The target is the chloroplastic ATP synthase epsilon chain.

Target sequence: MTLNLYVLTPKRILWDSEVKEIILSTASGKIGVLPNHAPIFTGLDIGVLKIRLNDQWFTMTLMGGAARIVNNEITVVAHDGEKGSDIDPQEAQQTLEIAQDS

Starting antibody Fv, with VH and VL each numbered sequentially: VH: QVQLQQSGAELARPGASVKLSCKASGYNFANELISWVKQRTGQGLEWIGENFPGFDLIYHNEKFRGKATLTADKSSSTAYVQLSSLTSEDSAVYFCARLDLRTYTNYWGQGTLVTVSA VL: DVLMTQTPLSLPVSLGDQASISCRSSQSLLNLSGKSYLEWYLQKPGQSPKLLIYKASNRASGVPDRFSGSGSGTDFTLKISRVEAEDLGVYYCFQSYEAPRTFGGGTKLEIK

Modelled complex:
């Protein structure tokens, strides 16, 4: 059983694959999503999206956005994002604020 | 069956506006991107932009800023492009397309011819 | 903007020939999950474009196996192993990775 994850920004498609699990950062806390999760439409905080492929986790930092989960399809739309294993969420927030002001 | 039915041909004068429609059926309109593509006679294809109705999001080609305005009505499952301040450069066939990067099935409307003449 | 350069612009063939069309992007179309967002379309006169290949190498539903796509990153090729009359028309590559999404200039496949 897998999930289909699709992550996009206004500029590009960041991620498109089957995944085993994700962890989202929302205003109400972190949400773990496994196959057959109940439908969700939620806003995302600036923070980390964790993605599990079999025995490996990948991380990316998202600059806010929204997610929709239904029928094992996950669509994430974000303002921006990066592969995030070495990126501090606080630094990401500061970078976003600077870009928005320019 | 998925269908994209586009509105009929438009004949317009320079400076006018036209609004083209693309009515979707056979799928959940909110769940998929719907795109607009321009093709001038005998020429290639140009992406205008796309709408993601379920997120109320529009992604624009900057080349068409001020020229093309994309909207969608979820209740009628209809996407629109309004072309403003028409010139002869706007004479073209305009396609809508459902570009579904997940299911590998893309559907195209039949195209709407817009002719701008004095 | 990502510039998509197709070659050749015109490709005359005899039926049964192999055909090969090249597409090059000005920047990589590869995302973080390792997918190249390059599509191939065929447009016949008076018709809407029809998807042949998505994500560089995957045939769309109903597309004959004589069509194959290859390449990754910036250089892509569409091959037709044995051209049939129904294959004639204009072929476009299209990048769906980065906005604005952009098409190549087209390659007309025609009988010589």
């Amino acid at each position: 059983m897998t999930l289909n994850l699709y992550v996009l920004t206004p500029k590009r498609i960041l991620w498109d694959s089957e995944v085993k699990e994700i962890i989202l950062s929302t205003a109400s806390g972190k949400i773990g999503v496994l196959p057959n999760h109940a439908p969700i439409f939620t806003g995302l905080d600036i923070g980390v999206l964790k993605i599990r492929l079999n025995d490996q986790w990948f991380t990316m930092t998202l600059m806010g956005g929204a997610a929709r989960i239904v029928n094992n399809e996950i669509t994430v739309v974000a303002h921006d994002g990066e592969k995030g294993s070495d990126i501090d969420p606080q630094e990401a927030q500061q970078t976003l604020e600077i870009a928005q002001d320019s | 069956q998925v269908q994209l039915q586009q509105s009929g041909a438009e004949l317009a004068r320079p400076g006018a506006s036209v609004k083209l429609s693309c009515k979707a059926s056979g799928y959940n309109f909110a769940n998929e991107l719907i795109s607009w593509v321009k093709q001038r006679t005998g020429q290639g294809l140009e992406w205008i932009g796309e709408n993601f109705p379920g997120f109320d999001l529009i992604y624009h080609n900057e080349k068409f800023r001020g020229k093309a305005t994309l909207t969608a009505d979820k209740s009628s499952s209809t996407a629109y492009v309004q072309l403003s301040s028409l010139t002869s450069e706007d004479s073209a066939v305009y396609f809508c397309a459902r570009l579904d990067l997940r299911t590998y099935t893309n559907y195209w409307g039949q195209g709407t011819l817009v002719t701008v003449s004095a | 903007d990502v510039l998509m350069t197709q070659t050749p612009l015109s490709l005359p063939v005899s039926l049964g020939d192999q055909a090969s069309i090249s597409c090059r992007s000005s920047q990589s179309l590869l995302n973080l999950s390792g997918k190249s967002y390059l599509e191939w379309y065929l447009q016949k006169p008076g018709q809407s474009p029809k998807l042949l290949i998505y994500k560089a190498s995957n045939r769309a539903s109903g597309v004959p196996d004589r069509f194959s796509g290859s390449g990754s990153g910036t250089d892509f090729t569409l091959k037709i192993s044995r051209v049939e009359a129904e294959d004639l028309g204009v072929y476009y590559c299209f990048q769906s990775y980065e906005a604005p999404r952009t098409f190549g200039g087209g390659t007309k496949l025609e009988i010589k």

All structures and binding effects here are predictions from modelled interfaces, not measurements.

What does VH D100L do to the predicted strength of the complex? It strengthens it, and this variant becomes the incumbent. Neither side chain at this CDR-H3 position contacts the target steadily, but VH N31 gains a hydrogen bond to target R68, and VH R102 now rests against target Y6. Removing the charge may help indirectly, by letting the loop settle differently.

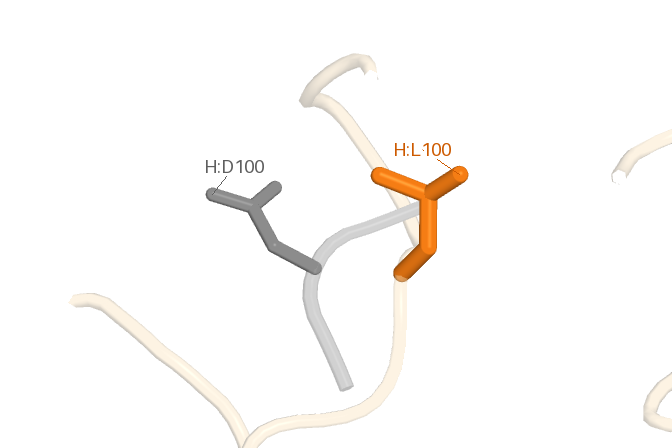
VH D100L, with no target residue near enough to draw; close-ups show old side chains in gray, new ones in orange and target residues in blue. Throughout, dashed lines are the polar contacts of just the one model drawn; some don't hold up in repeat predictions, and the text doesn't count them.

Is the variant with VL S33I and A99E predicted to bind worse? Yes, worse, so the incumbent stays. In CDR-L1, isoleucine keeps serine's contact with target W15 but cannot replace its hydrogen bond to the target D16 backbone. VL E99 retains its backbone pairing with target K11, so the missing hydroxyl is a plausible, though unproven, cause.

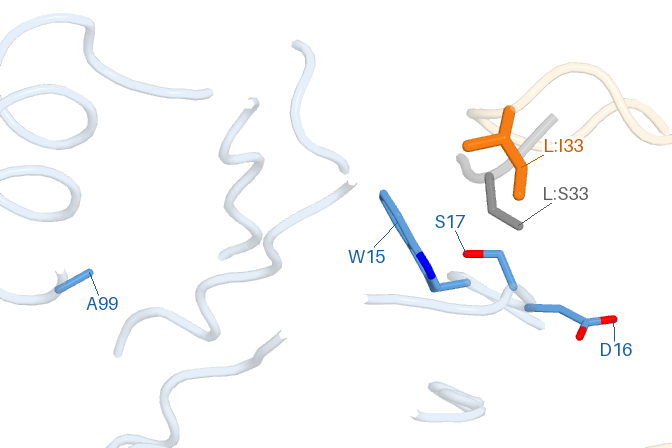
VL S33I beside target W15, D16 and S17.

Is modelled binding impaired by VH G54A and F55L? Yes, severely. In CDR-H2, VH F55 lies across target F41, A66, R68, T75 and V77, whereas leucine reaches only F41 and V77. VH A54 merely grazes target R68. This largely nonpolar patch probably suits a broad ring better than a smaller, branched side chain.

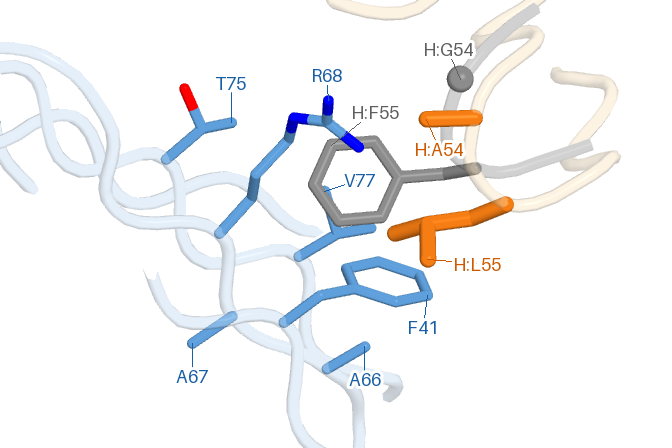
VH G54A and F55L near target F41, A66, R68, T75 and V77.

Consider VH L33S and R102F with VL E98D. Do they raise, lower or preserve predicted binding? They lower it. VH F102 meets target Y6, L8 and T75 but lacks arginine's hydrogen bond to T75, and VH S33 gives up leucine's light touch on target Y6 and L8. Either loss could matter, while VL D98 keeps the salt bridges to target K11 and R12.

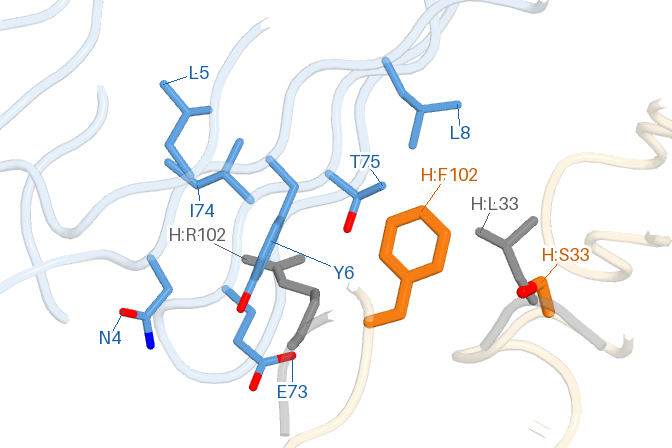
VH R102F and L33S near target Y6, L8, E73 and T75.

What do VH N31P, F55H and L101N do to the computed strength of the complex? They weaken it greatly, and no reliable binding arrangement emerges. The original residues engaged target R68, the F41 patch, and Y6 and I13, respectively. Losing asparagine's hydrogen bonding while making hydrophobic contacts polar may be too much at once.

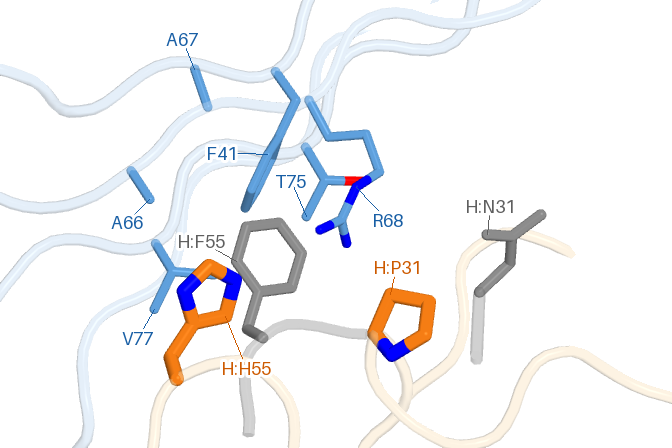
VH F55H and N31P with target F41, R68 and V77.

Is the variant with VH F55Y, VH R102N and VL Y97S expected to bind worse? Yes, far worse, and its placement on the target is uncertain. The substitutions add a hydroxyl at the F41 patch and shorten the side chains that met target Y6 and R12, but without a dependable structure their effects cannot be separated.

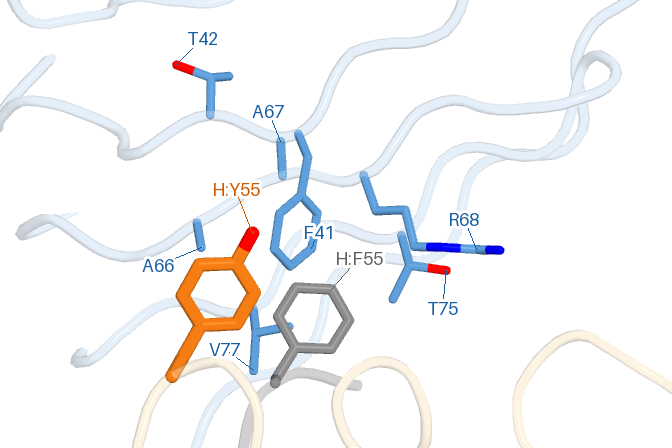
VH F55Y with target F41, T42, A66 and V77.

Is predicted binding impaired by VH N106I? Yes, it is. Neither residue contacts the target steadily, yet VH R102 loses its contact with target Y6 and its hydrogen bond to T75. The asparagine may help hold CDR-H3 in shape.

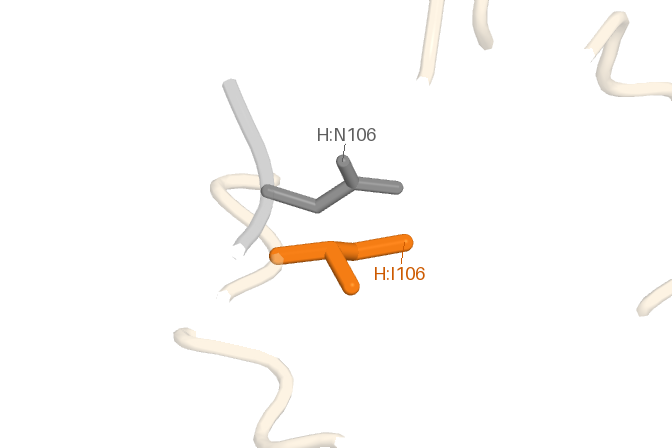
VH N106I, with no target residue close enough to show.

Consider VH F55S with VL N31F and Y97P. Where does predicted binding go? Sharply down. VH S55 only brushes target A66 and V77, VL F31 loses asparagine's contact with target L14, and VL P97 keeps the backbone bond to target I13 but leaves R12. The antibody shifts, and a new salt bridge from VH E32 to target R68 evidently does not compensate.

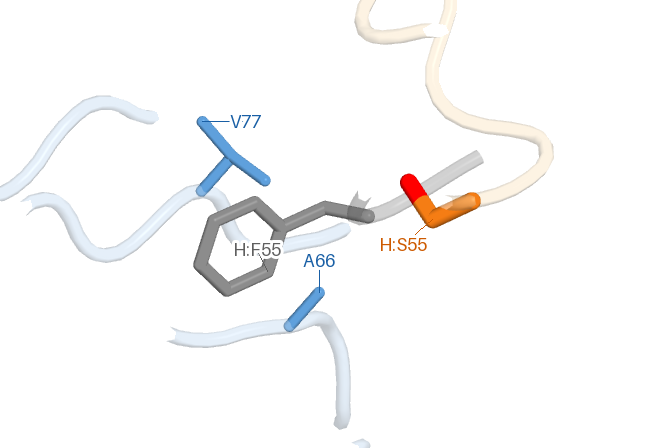
VH F55S near target A66 and V77, with the old binder overlaid on the new pose.

What do VH F55Y, VL G34T and VL E98Y do to the modelled strength of the complex? They weaken it. The antibody shifts, with VH Y55 hydrogen bonding to the backbone of target F41, T42 and G43 instead of covering T75 and V77. VL Y98 touches target R12 but, being neutral, forfeits the salt bridges to K11 and R12. VL T34 makes only glancing contact.

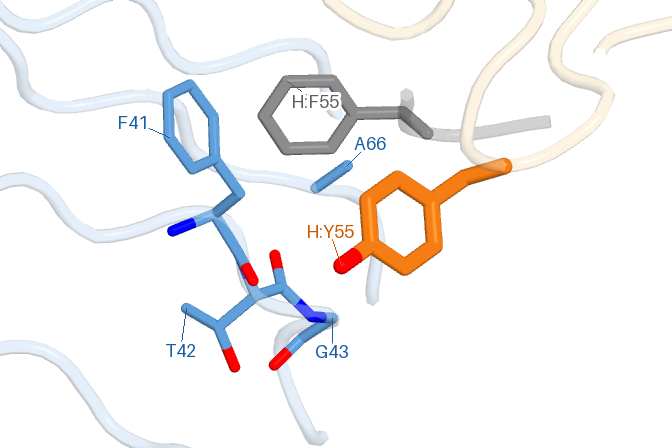
VH F55Y near target F41, T42, G43 and A66, with the old binder overlaid on the new pose.

Is the VH L101G variant predicted to bind worse? Yes, worse. Leucine sits against target Y6 and I13, and glycine has no side chain to fill that space. Neighbouring VH R102 also loses Y6, suggesting that leucine both covers hydrophobic surface and steadies the loop.

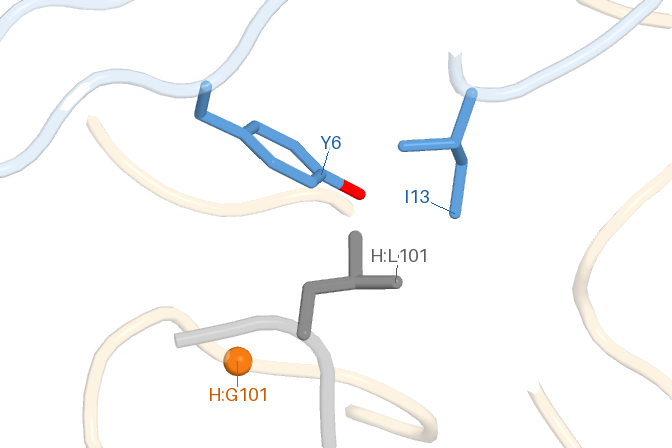
VH L101G with target Y6 and I13.

Is computed binding impaired by VH F55Y, VH L101V and VL Y97R? Yes, greatly. VH Y55 retains only target F41 and A66, and VH V101 trades leucine's packing for a backbone hydrogen bond to target Y6. VL R97 puts a positive charge beside target R12, where tyrosine lay. Poorer packing and repulsion probably both contribute.

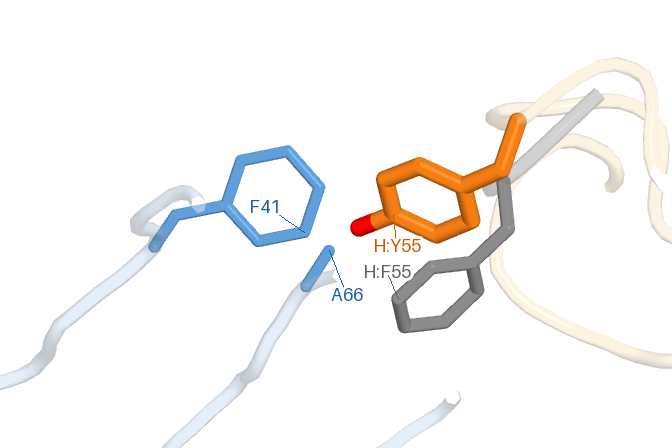
VH F55Y near target F41 and A66, with the old binder overlaid on the new pose.

Consider VL Y97L and E98D. Do they raise, lower or preserve expected binding? They roughly preserve it, and the incumbent stays. In CDR-L3, leucine keeps the backbone bond to target I13 and leans on I13 instead of R12. The shorter VL D98 loses target K11 but still pairs with R12. Backbone pairing and an acid beside R12 may be enough here.

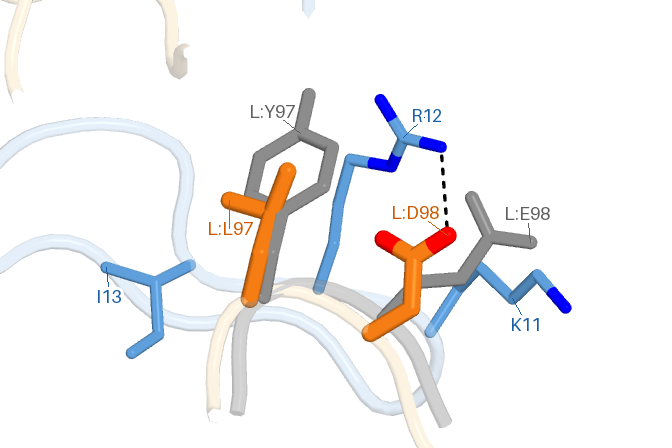
VL Y97L and E98D with target K11, R12 and I13.

What do VH L101I, VL K35S and VL K55H do to the predicted strength of the complex? They weaken it. VL K35 hydrogen bonded to the target D16 backbone, and VL K55 formed a salt bridge with its side chain; their shorter replacements scarcely reach it. VH I101 also loses target Y6 and I13, so both charge and shape may be involved.

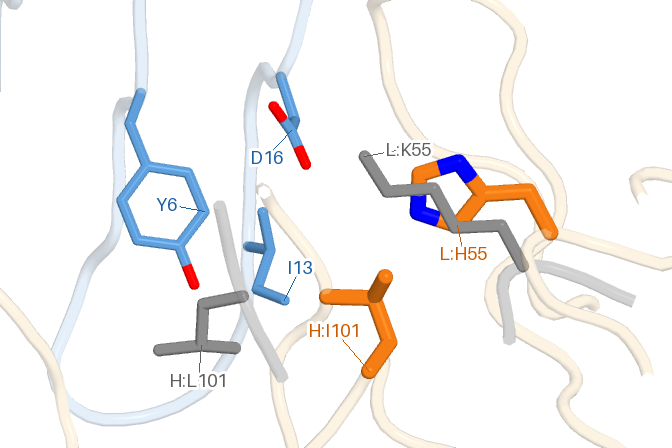
VH L101I and VL K55H with target Y6, I13 and D16.

Is the variant with VH A30T, Y59M and R102Y predicted to bind worse? No, better, and it becomes the incumbent. VH Y102 lies against target Y6, E73 and T75 and keeps the T75 hydrogen bond, without arginine's positive charge near target R68. Its hydroxyl offers something the phenylalanine tried earlier lacked. VH T30 makes a backbone hydrogen bond to target R68, while VH M59 keeps target P10 but loses L8. No substitution can be credited alone.

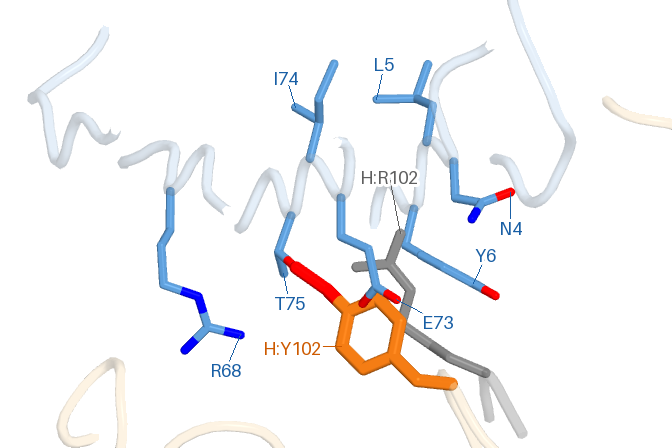
VH R102Y among target Y6, R68, E73 and T75.

Is modelled binding impaired by VL L30V and R101K? Not at all; it is enhanced, and both are carried forward. Neither position contacts the target steadily before or after. VL N31 gains a hydrogen bond to the target L14 backbone, perhaps through a small loop adjustment, but the contacts otherwise leave the gain unexplained.

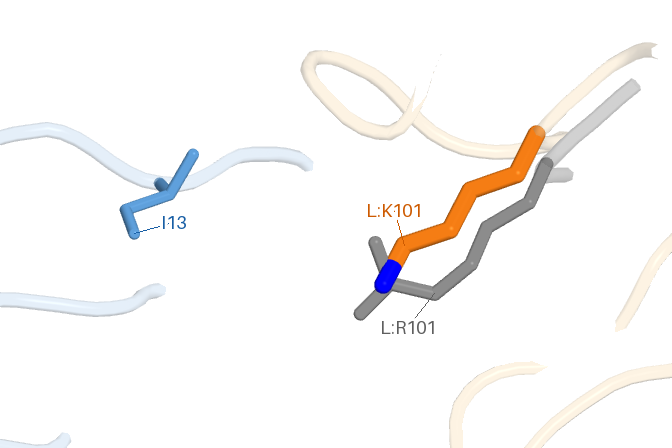
VL R101K near target I13.

Consider VH F55I. Does it raise, lower or preserve predicted binding? It lowers it greatly. Isoleucine keeps only target V77, abandoning F41, A66, R68 and T75, and VH F52 loses V77 too. This lone substitution suggests that hydrophobicity is not enough without the ring's breadth and reach.

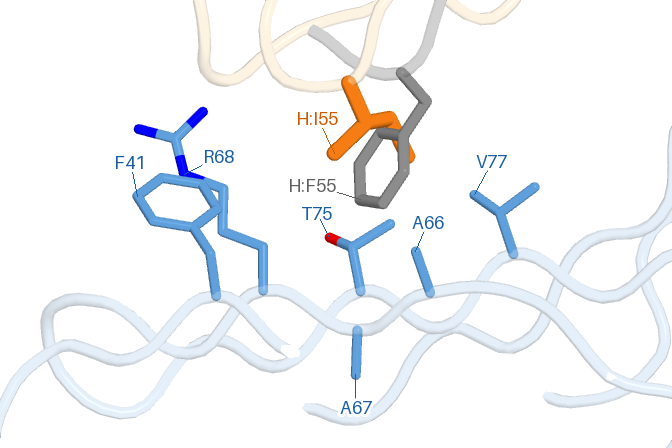
VH F55I with target F41, A66, R68, T75 and V77.

The best design is the incumbent from round 15, carrying VH A30T, Y59M, D100L and R102Y with VL L30V and R101K. It has a confidently modelled interface and is predicted to bind far better than the start.

Final sequence: VH: QVQLQQSGAELARPGASVKLSCKASGYNFTNELISWVKQRTGQGLEWIGENFPGFDLIMHNEKFRGKATLTADKSSSTAYVQLSSLTSEDSAVYFCARLLLYTYTNYWGQGTLVTVSA VL: DVLMTQTPLSLPVSLGDQASISCRSSQSLVNLSGKSYLEWYLQKPGQSPKLLIYKASNRASGVPDRFSGSGSGTDFTLKISRVEAEDLGVYYCFQSYEAPKTFGGGTKLEIK

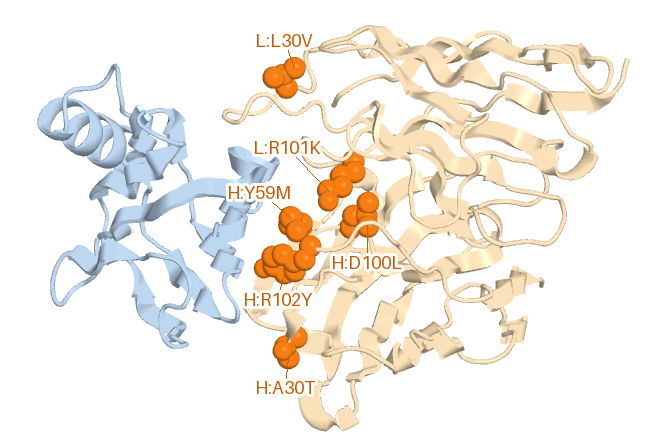
The final complex, with the target pale blue, the binder pale orange and side chains that differ from the start as orange spheres.

Against this target, the predictions favor phenylalanine at VH 55, spanning target F41 to V77, with VH F52 alongside on target L8, T75 and V77. Every variant replacing VH F55 fared worse, even with tyrosine, though only isoleucine was tried alone. Near target Y6, they favor leucine at VH 101 and, at VH 102, a side chain that both packs and hydrogen bonds to target T75, as tyrosine does.

On the other side, they favor backbone pairing of VL 99, 97 and 32 with target K11, I13 and L14, and an acid at VL 98 beside target R12. Target D16 appears to want polar partners, supplied by VL S33, K35, Y37 and K55. The predictions argue against shrinking the hydrophobic anchors, removing those polar partners or placing positive charge beside target R12 or R68. Positions without direct contact also deserve care, since substitutions there moved predicted binding in both directions.